How can a small protein grip a surface where greasy side chains lie among amides and charges? It has to cover the nonpolar patches while giving polar groups partners to replace the water they lose. That is the problem posed by this site, built from loops and strands, on a phage tail protein from Herminiimonas.

The target sequence is: MKCIDVFQADYKGFLLFQTVANELALAPGVFNRPYLSYDERPHEAPPGMVNRRNLPINDAWVLVEDHRDDVLYYVVAPATEEKPAVIAQYHLDQLVEVDGVQVSYDGGGPIPYWLTDVAPVPAPAPAPEQLT

The starting design, a 79-residue minibinder, is: GKEYVRSRILIFRKDPKKIKKLKKLFKKFDVELIEEEEKKDYKEFIVRSLTENYDEFEYYVVKKEPKLEVNISAITIEN

In silico complex, binder last:
């Protein structure tokens, strides 16, 4: 039984794992290719990088920064003269408005400028009520 | 025959209608479901069947049911 090595991606094009496509016993010369699999061998990925299909073209693996497991933060409301900025944890694919444009991030590629991996510093507590 | 194959089947779109249809095909081809596991981005089935039943199941899914968008791969051959 012949088989060929293939490389499985998810719907966003991120490499998942290596697997095989077997020749169909009932149709010699035809291979059972997994859906979203590719014959092209991925690049060797250094730490912090992952292979991803260059969608929508879909003709190559490209190495991108892998931030899918990072804890990221974004500005919910900017600081005003009276209030500090409101910062919240960002969840992948969440839509946020930045400069009047709806944007999102799926964790592949450089962290956009509107996200940070630095946790917000809590504001100092106000002085306690003075009693005499 | 007495030769068995253990196989992995993945569904990347977790559509309940596709899963139900796949399980009906398991019964049609006498494919024994051993375990199933929900993953974040796909559902995995581990199955066992006679080799001739696996060959017919694989052919049918690849040729007649491509819209299921499932991945079928043999893991091991058992005698």
């Amino acid at each position: 039984m012949k088989c060929i090595d293939v490389f499985q991606a998810d719907y966003k094009g991120f490499l998942l794992f290596q697997t095989v496509a077997n020749e169909l016993a009932l149709a010699p010369g035809v291979f059972n290719r997994p859906y979203l699999s590719y014959d092209e061998r991925p690049h060797e990925a250094p730490p912090g990088m992952v292979n991803r299909r260059n969608l929508p073209i879909n003709d190559a693996w490209v190495l991108v920064e892998d931030h899918r497991d990072d804890v990221l933060y974004y500005v919910v409301a900017p600081a005003t003269e009276e209030k500090p900025a409101v910062i919240a944890q960002y969840h992948l694919d969440q839509l946020v408005e930045v400069d009047g444009v709806q944007v999102s991030y799926d964790g592949g590629g450089p962290i956009p400028y509107w996200l940070t991996d630095v946790a917000p510093v809590p504001a100092p507590a106000p002085a306690p009520e003075q009693l005499t | 025959g007495k030769e068995y194959v253990r196989s992995r089947i993945l569904i990347f779109r977790k559509d309940p209608k596709k899963i139900k249809k796949l399980k009906k095909l398991f019964k049609k081809f006498d494919v024994e479901l051993i375990e199933e596991e929900e993953k974040k981005d796909y559902k995995e089935f581990i199955v066992r069947s006679l080799t001739e039943n696996y060959d017919e199941f694989e052919y049918y899914v690849v040729k007649k049911e491509p819209k299921l968008e499932v991945n079928i791969s043999a893991i091991t051959i058992e005698n």

All structures here are computed, and every verdict on binding comes from a prediction of the interface, with nothing measured. Each variant is made from the current lead, the best design so far, and compared with it.

Q: What does p.Asp55Tyr do in the binder's second helix?

A: It is predicted to be harmless. Asp55 rests against target Ala25, and the larger tyrosine also reaches Met1 and Leu26. The extra coverage brings no clear advantage, so the starting design remains the current lead.

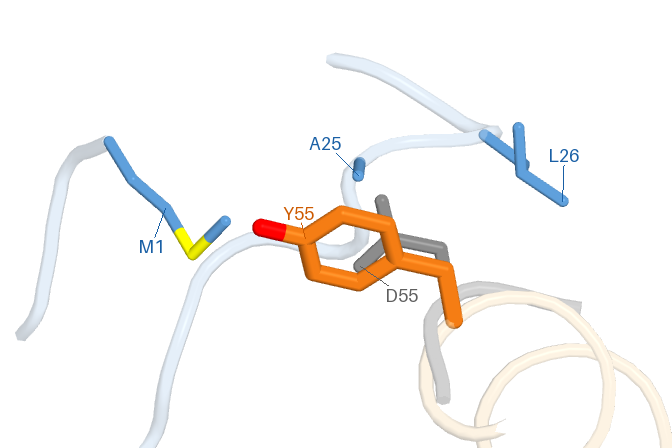
The p.Asp55Tyr substitution, old side chain gray and new orange, with target Met1, Ala25 and Leu26 in blue. The close-ups each come from a single predicted structure, whose polar contacts are dashed; the description keeps to bonds found in a majority of the models.

Q: How does p.Asn71Gly fare in the binder's fourth strand?

A: The predicted effect is positive, and this variant becomes the current lead. Asn71 hydrogen-bonds to target Gln8 and the Tyr35 backbone, whereas glycine only grazes Pro34 and Tyr35. Other contacts shift, with binder Arg8 reaching target Phe17 and binder Leu10 reaching Gln8. Removing the side chain may let neighbouring groups settle better.

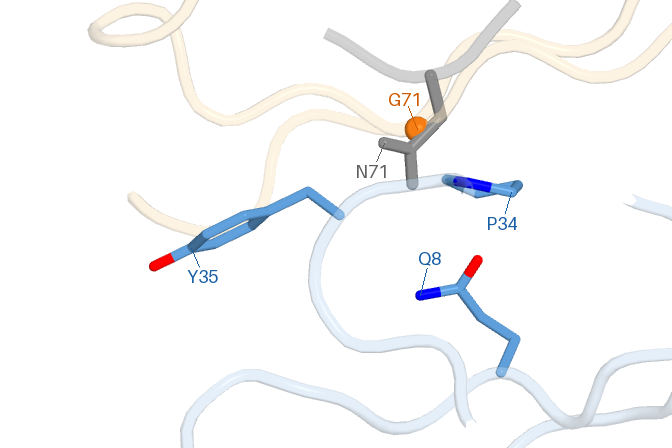
The p.Asn71Gly site with target Gln8, Pro34 and Tyr35.

Q: What follows from p.Phe12Pro in a binder loop?

A: The predicted effect is neutral. Proline keeps phenylalanine's contacts with target Tyr35 and Leu36 but loses Asp10, which binder Asp41 now touches. Phe12 stays.

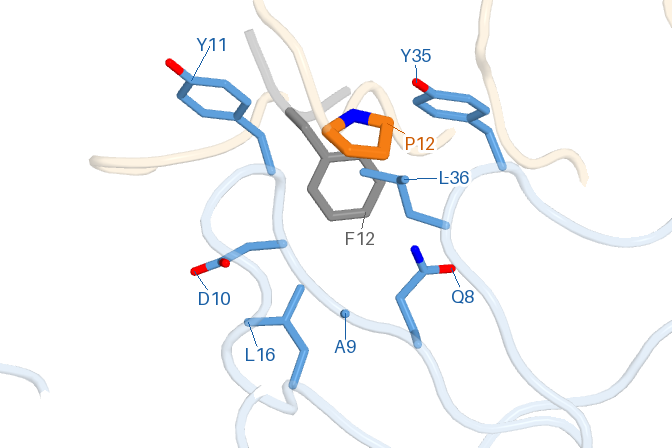
A view of p.Phe12Pro with target Asp10, Tyr35 and Leu36.

Q: What about shortening a binder loop acid with p.Glu69Asp?

A: This is predicted to be harmless, though it is not kept. Aspartate still lies against target Tyr35 but lacks glutamate's hydrogen bond to it, suggesting that the bond contributes little.

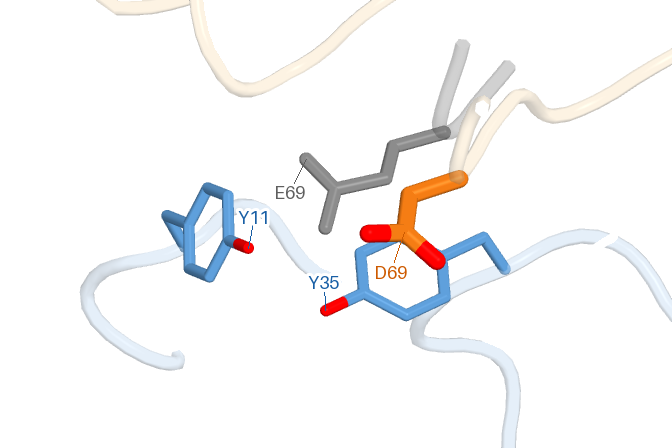
Target Tyr11 and Tyr35 beside p.Glu69Asp.

Q: How does p.Phe12Leu + p.Tyr54Arg + p.Glu58Met, spanning a binder loop and the second helix, turn out?

A: The combination is predicted to be harmful. Leu12 loses contact with target Asp10, while Arg54 reaches Met1 where tyrosine only brushed Asn22 and Asn32. Met58 touches target Asn22 and Leu24 but gives up glutamate's hydrogen bond to Asn32. That loss is a plausible cause, but no substitution can be singled out.

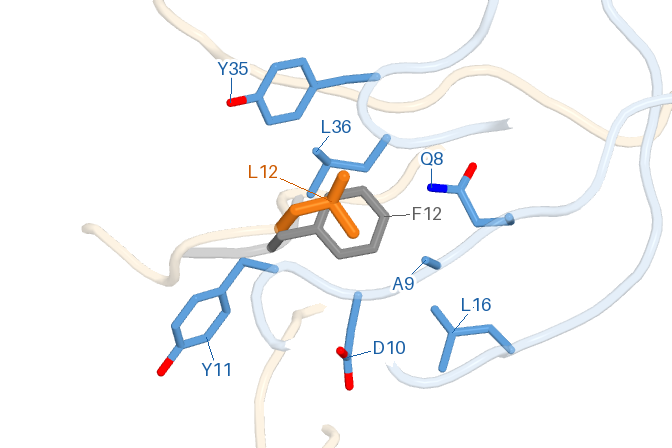
The p.Phe12Leu site with target Asp10, Tyr35 and Leu36.

Q: What happens when p.Glu58Lys reverses a charge in the binder's second helix?

A: The predicted effect is strongly negative. Glu58 sits against target Leu24 and hydrogen-bonds to Asn32, and with lysine the binder cannot be placed reliably. A carboxylate can accept a hydrogen bond from an amide, while lysine's ammonium cannot, which may explain the difference.

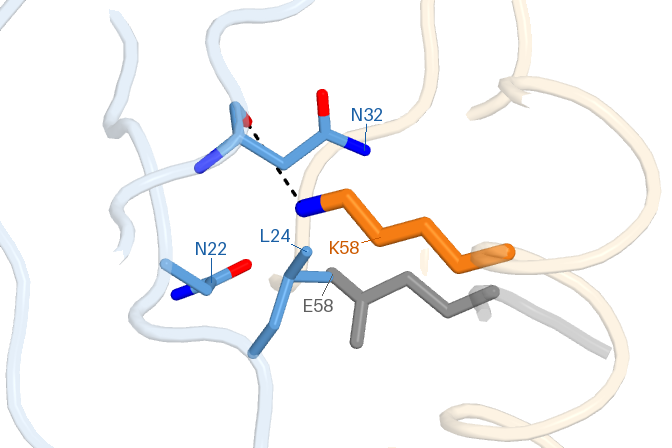
Target Asn22, Leu24 and Asn32 around p.Glu58Lys.

Q: And the same reversal nearby in that helix, p.Glu56Lys?

A: Here it is predicted to be harmless. Glu56 leans on target Leu26, which lysine scarcely reaches, but there is no hydrogen bond to the target to lose. The current lead is unchanged.

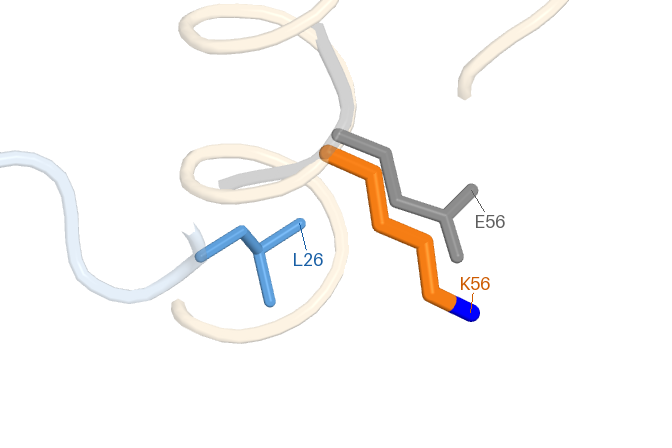
The p.Glu56Lys site with target Leu26.

Q: What does p.Ser73Arg do in the binder's fourth strand?

A: It is predicted to be harmful. Serine's hydrogen bond to target Thr19 gives way to an arginine contact with Val20, and the salt bridge from binder Asp41 to target Lys12 disappears. The long side chain may nudge the binder out of position.

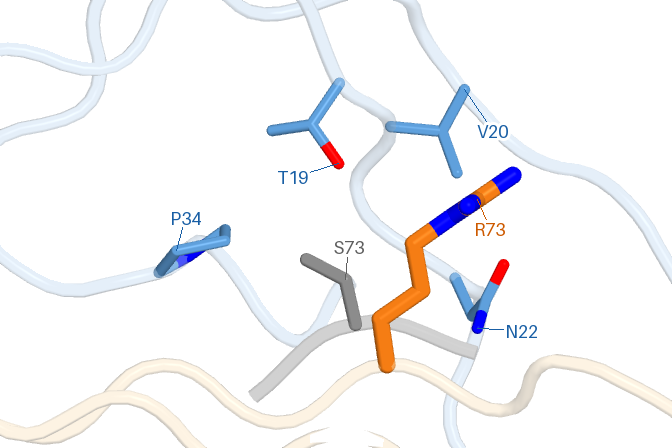
A view of p.Ser73Arg with target Thr19 and Val20.

Q: How does p.Leu10Val + p.Tyr42Phe + p.Gly71Tyr fare, across the binder's first strand, a loop and the fourth strand?

A: Together they are predicted to be very harmful, leaving no trustworthy model of the complex. In the current lead, Leu10 meets target Gln8 and Phe17, Tyr42 meets Leu16, and Gly71 skims Pro34 and Tyr35. A ring replacing glycine could crowd the interface, although the other substitutions may share the blame.

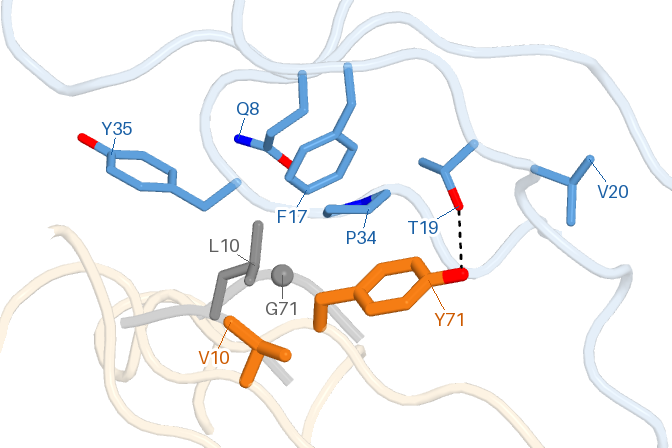
The p.Leu10Val + p.Gly71Tyr sites with target Gln8, Phe17, Pro34 and Tyr35.

Q: What comes of p.Arg13Ala + p.Asp41Ser + p.Glu58Lys, in the binder's loops and second helix?

A: A large negative effect is predicted, with no dependable bound arrangement. The replaced side chains had hydrogen-bonded to target Tyr11, paired with Lys12 and hydrogen-bonded to Asn32, respectively. Since p.Glu58Lys is very harmful alone, it could account for the result.

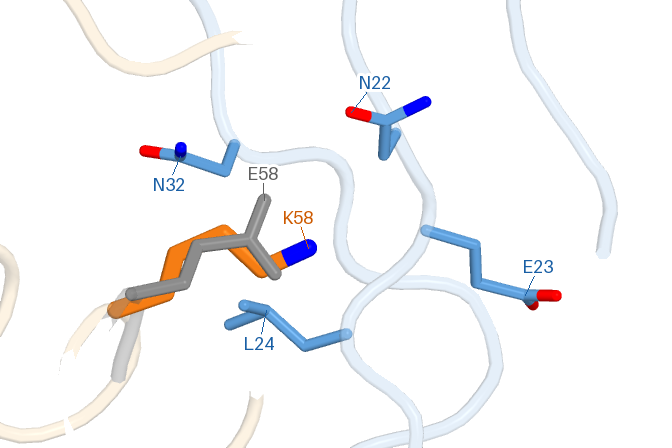
The p.Glu58Lys site with target Asn22, Glu23, Leu24 and Asn32.

Q: What if p.Asp55Glu lengthens an acid in the binder's second helix?

A: The predicted effect is neutral, and Asp55 stays. In the current lead it touches target Ala25 and Leu26, while glutamate keeps only Ala25. With tyrosine also tolerated, this position seems undemanding.

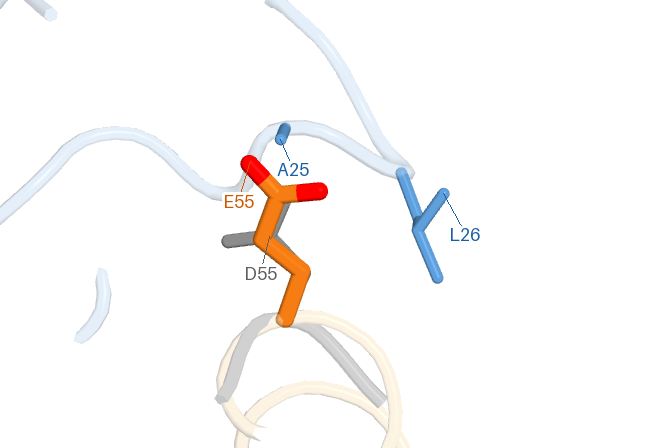
Target Ala25 and Leu26 beside p.Asp55Glu.

Q: How does that helix take p.Glu58Arg?

A: Arginine is predicted to be very harmful. No convincing complex emerges to show what replaces glutamate's contacts with target Leu24 and Asn32. Like lysine and methionine, arginine lacks a good side-chain acceptor, supporting the idea that Asn32 needs one.

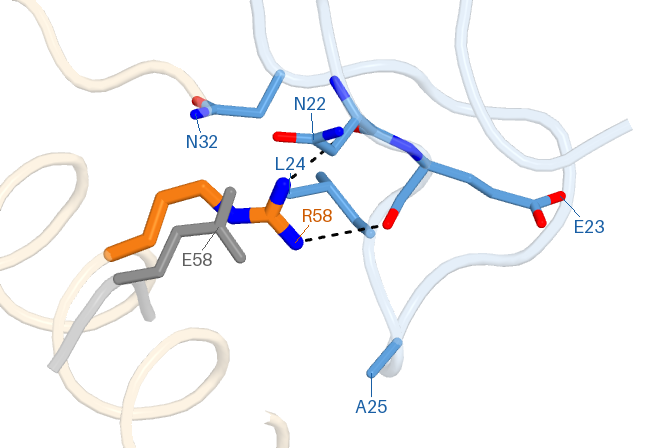
A view of p.Glu58Arg with target Asn22, Leu24 and Asn32.

Q: What does adding a hydroxyl through p.Phe12Tyr do in the binder's loop?

A: Its predicted effect is negative. Tyrosine retains contact with target Asp10, Tyr35 and Leu36, adds Tyr11, and hydrogen-bonds to Gln8 and the Ala9 backbone. These contacts do not explain the decline, though stripping water from the hydroxyl might cost more than the bonds repay.

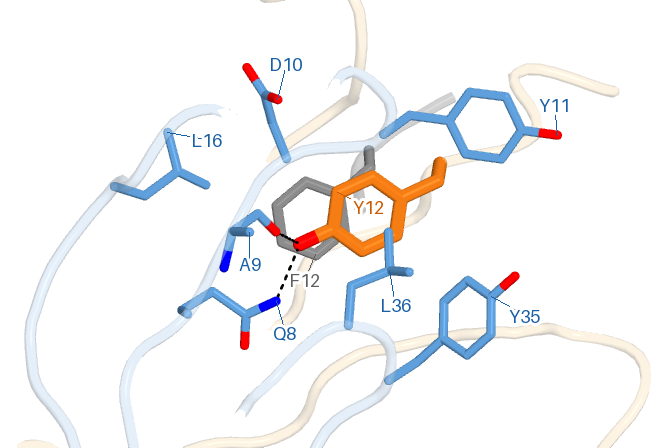
The p.Phe12Tyr site with target Gln8, Ala9, Asp10, Tyr11, Tyr35 and Leu36.

Q: And p.Arg13Met, next along that loop?

A: It is predicted to be harmless. Arg13 lies against target Tyr11 and hydrogen-bonds to it, while methionine finds no lasting partner. The interaction appears dispensable, but the current lead keeps arginine.

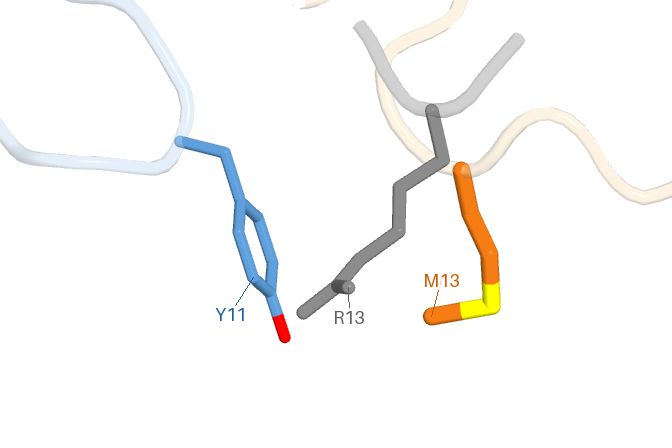
Target Tyr11 with p.Arg13Met.

Q: What happens when p.Lys40Arg exchanges one positive residue for another in a binder loop?

A: The predicted effect is strongly positive, making this the current lead. Lys40 touches only target Leu92. Arginine keeps that contact, forms a salt bridge with Asp69, lies against Arg68 and hydrogen-bonds to its backbone. The flat guanidinium can donate in several directions, which probably outweighs repulsion from target Arg68.

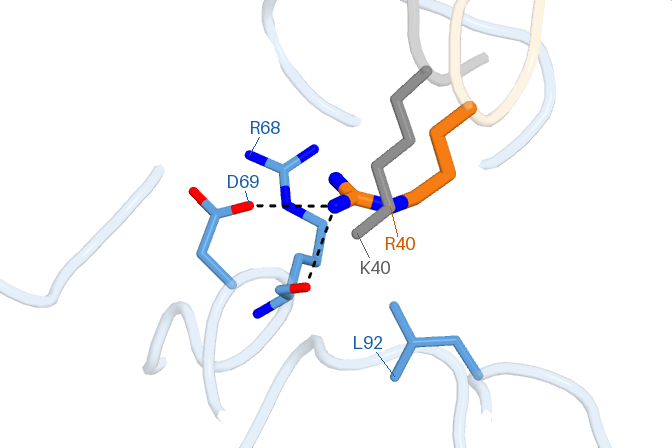
The p.Lys40Arg site with target Arg68, Asp69 and Leu92.

Q: How does the loop substitution p.Phe12Pro fare now that the binder carries Arg40?

A: This time it is predicted to be harmful. Proline again keeps target Tyr35 and Leu36 and loses Asp10, so the contacts do not explain the different outcome. Tolerance in one design need not carry over to another.

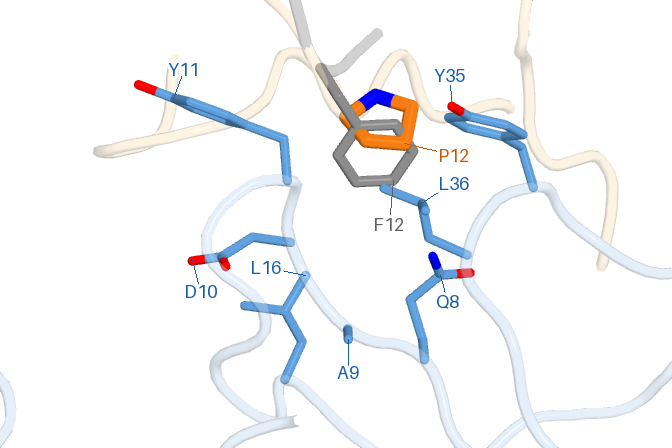
Target Asp10, Tyr35 and Leu36 around p.Phe12Pro.

Q: What about p.Leu22Met + p.Glu69Lys + p.Ala74Met, in the binder's first helix, a loop and the fourth strand?

A: The set is predicted to be helpful, and all three enter the current lead. Lys69 stays against target Tyr35 without glutamate's hydrogen bond. Binder position 22 has no stable target contact before or after, and Met74 loses alanine's faint touch on target Asn22. Binder Phe12 gains target Gln8, but the contacts offer no clear explanation, and no single substitution earns the credit.

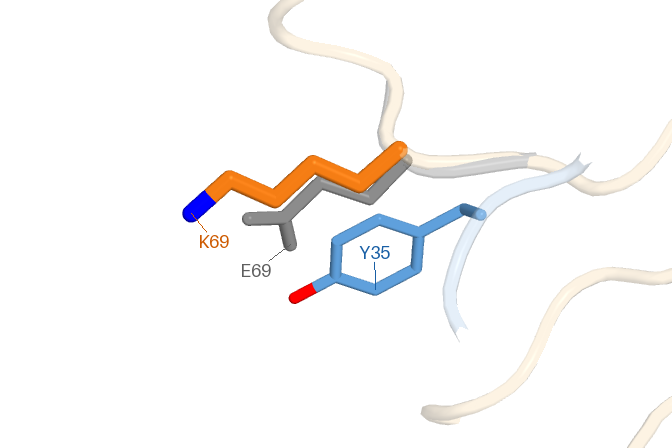
A view of p.Glu69Lys with target Tyr35.

Q: What does removing a binder loop charge with p.Asp41Asn do?

A: The predicted effect is neutral, so Asp41 stays. Aspartate forms a salt bridge with target Lys12 but sits near the acids Asp10 and Asp93. Asparagine gives up the bridge, escapes the repulsion and hydrogen-bonds to Asp10, changes that may cancel.

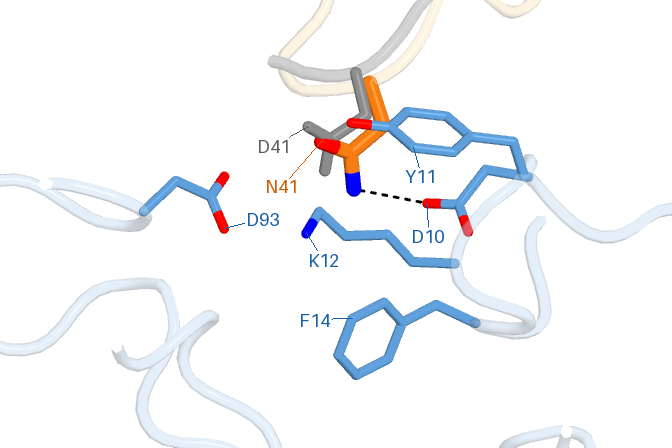
The p.Asp41Asn site with target Asp10, Tyr11, Lys12 and Asp93.

The best design overall carries p.Leu22Met + p.Lys40Arg + p.Glu69Lys + p.Asn71Gly + p.Ala74Met. Its interface is modelled with confidence, and it is predicted to bind far better than the starting design.

Its sequence is: GKEYVRSRILIFRKDPKKIKKMKKLFKKFDVELIEEEEKRDYKEFIVRSLTENYDEFEYYVVKKEPKLKVGISMITIEN

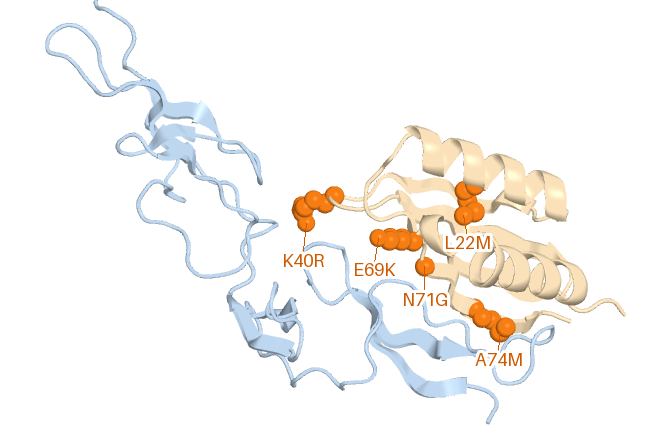
The whole final complex, target pale blue and binder pale orange, with side chains that differ from the start as orange spheres.

The predictions favor a binder with two polar anchors: glutamate at position 58, hydrogen-bonding to target Asn22 and Asn32, and arginine at 40, engaging target Asp69 and the Arg68 backbone. They favor phenylalanine at 12, against target Tyr35 and Leu36, and small side chains in the fourth strand, with glycine at 71 and serine at 73 bonding to target Thr19. Nonpolar coverage completes the modelled interface, with binder Leu10 on target Phe17, Tyr59 on Leu26 and Val62 on Leu24, though none is tested alone.

Binder positions 13, 41, 55, 56 and 69 appear more forgiving. The predictions argue most strongly against lysine or arginine at 58, and also against arginine at 73, tyrosine or proline at 12 and, less certainly, a bulky ring at 71.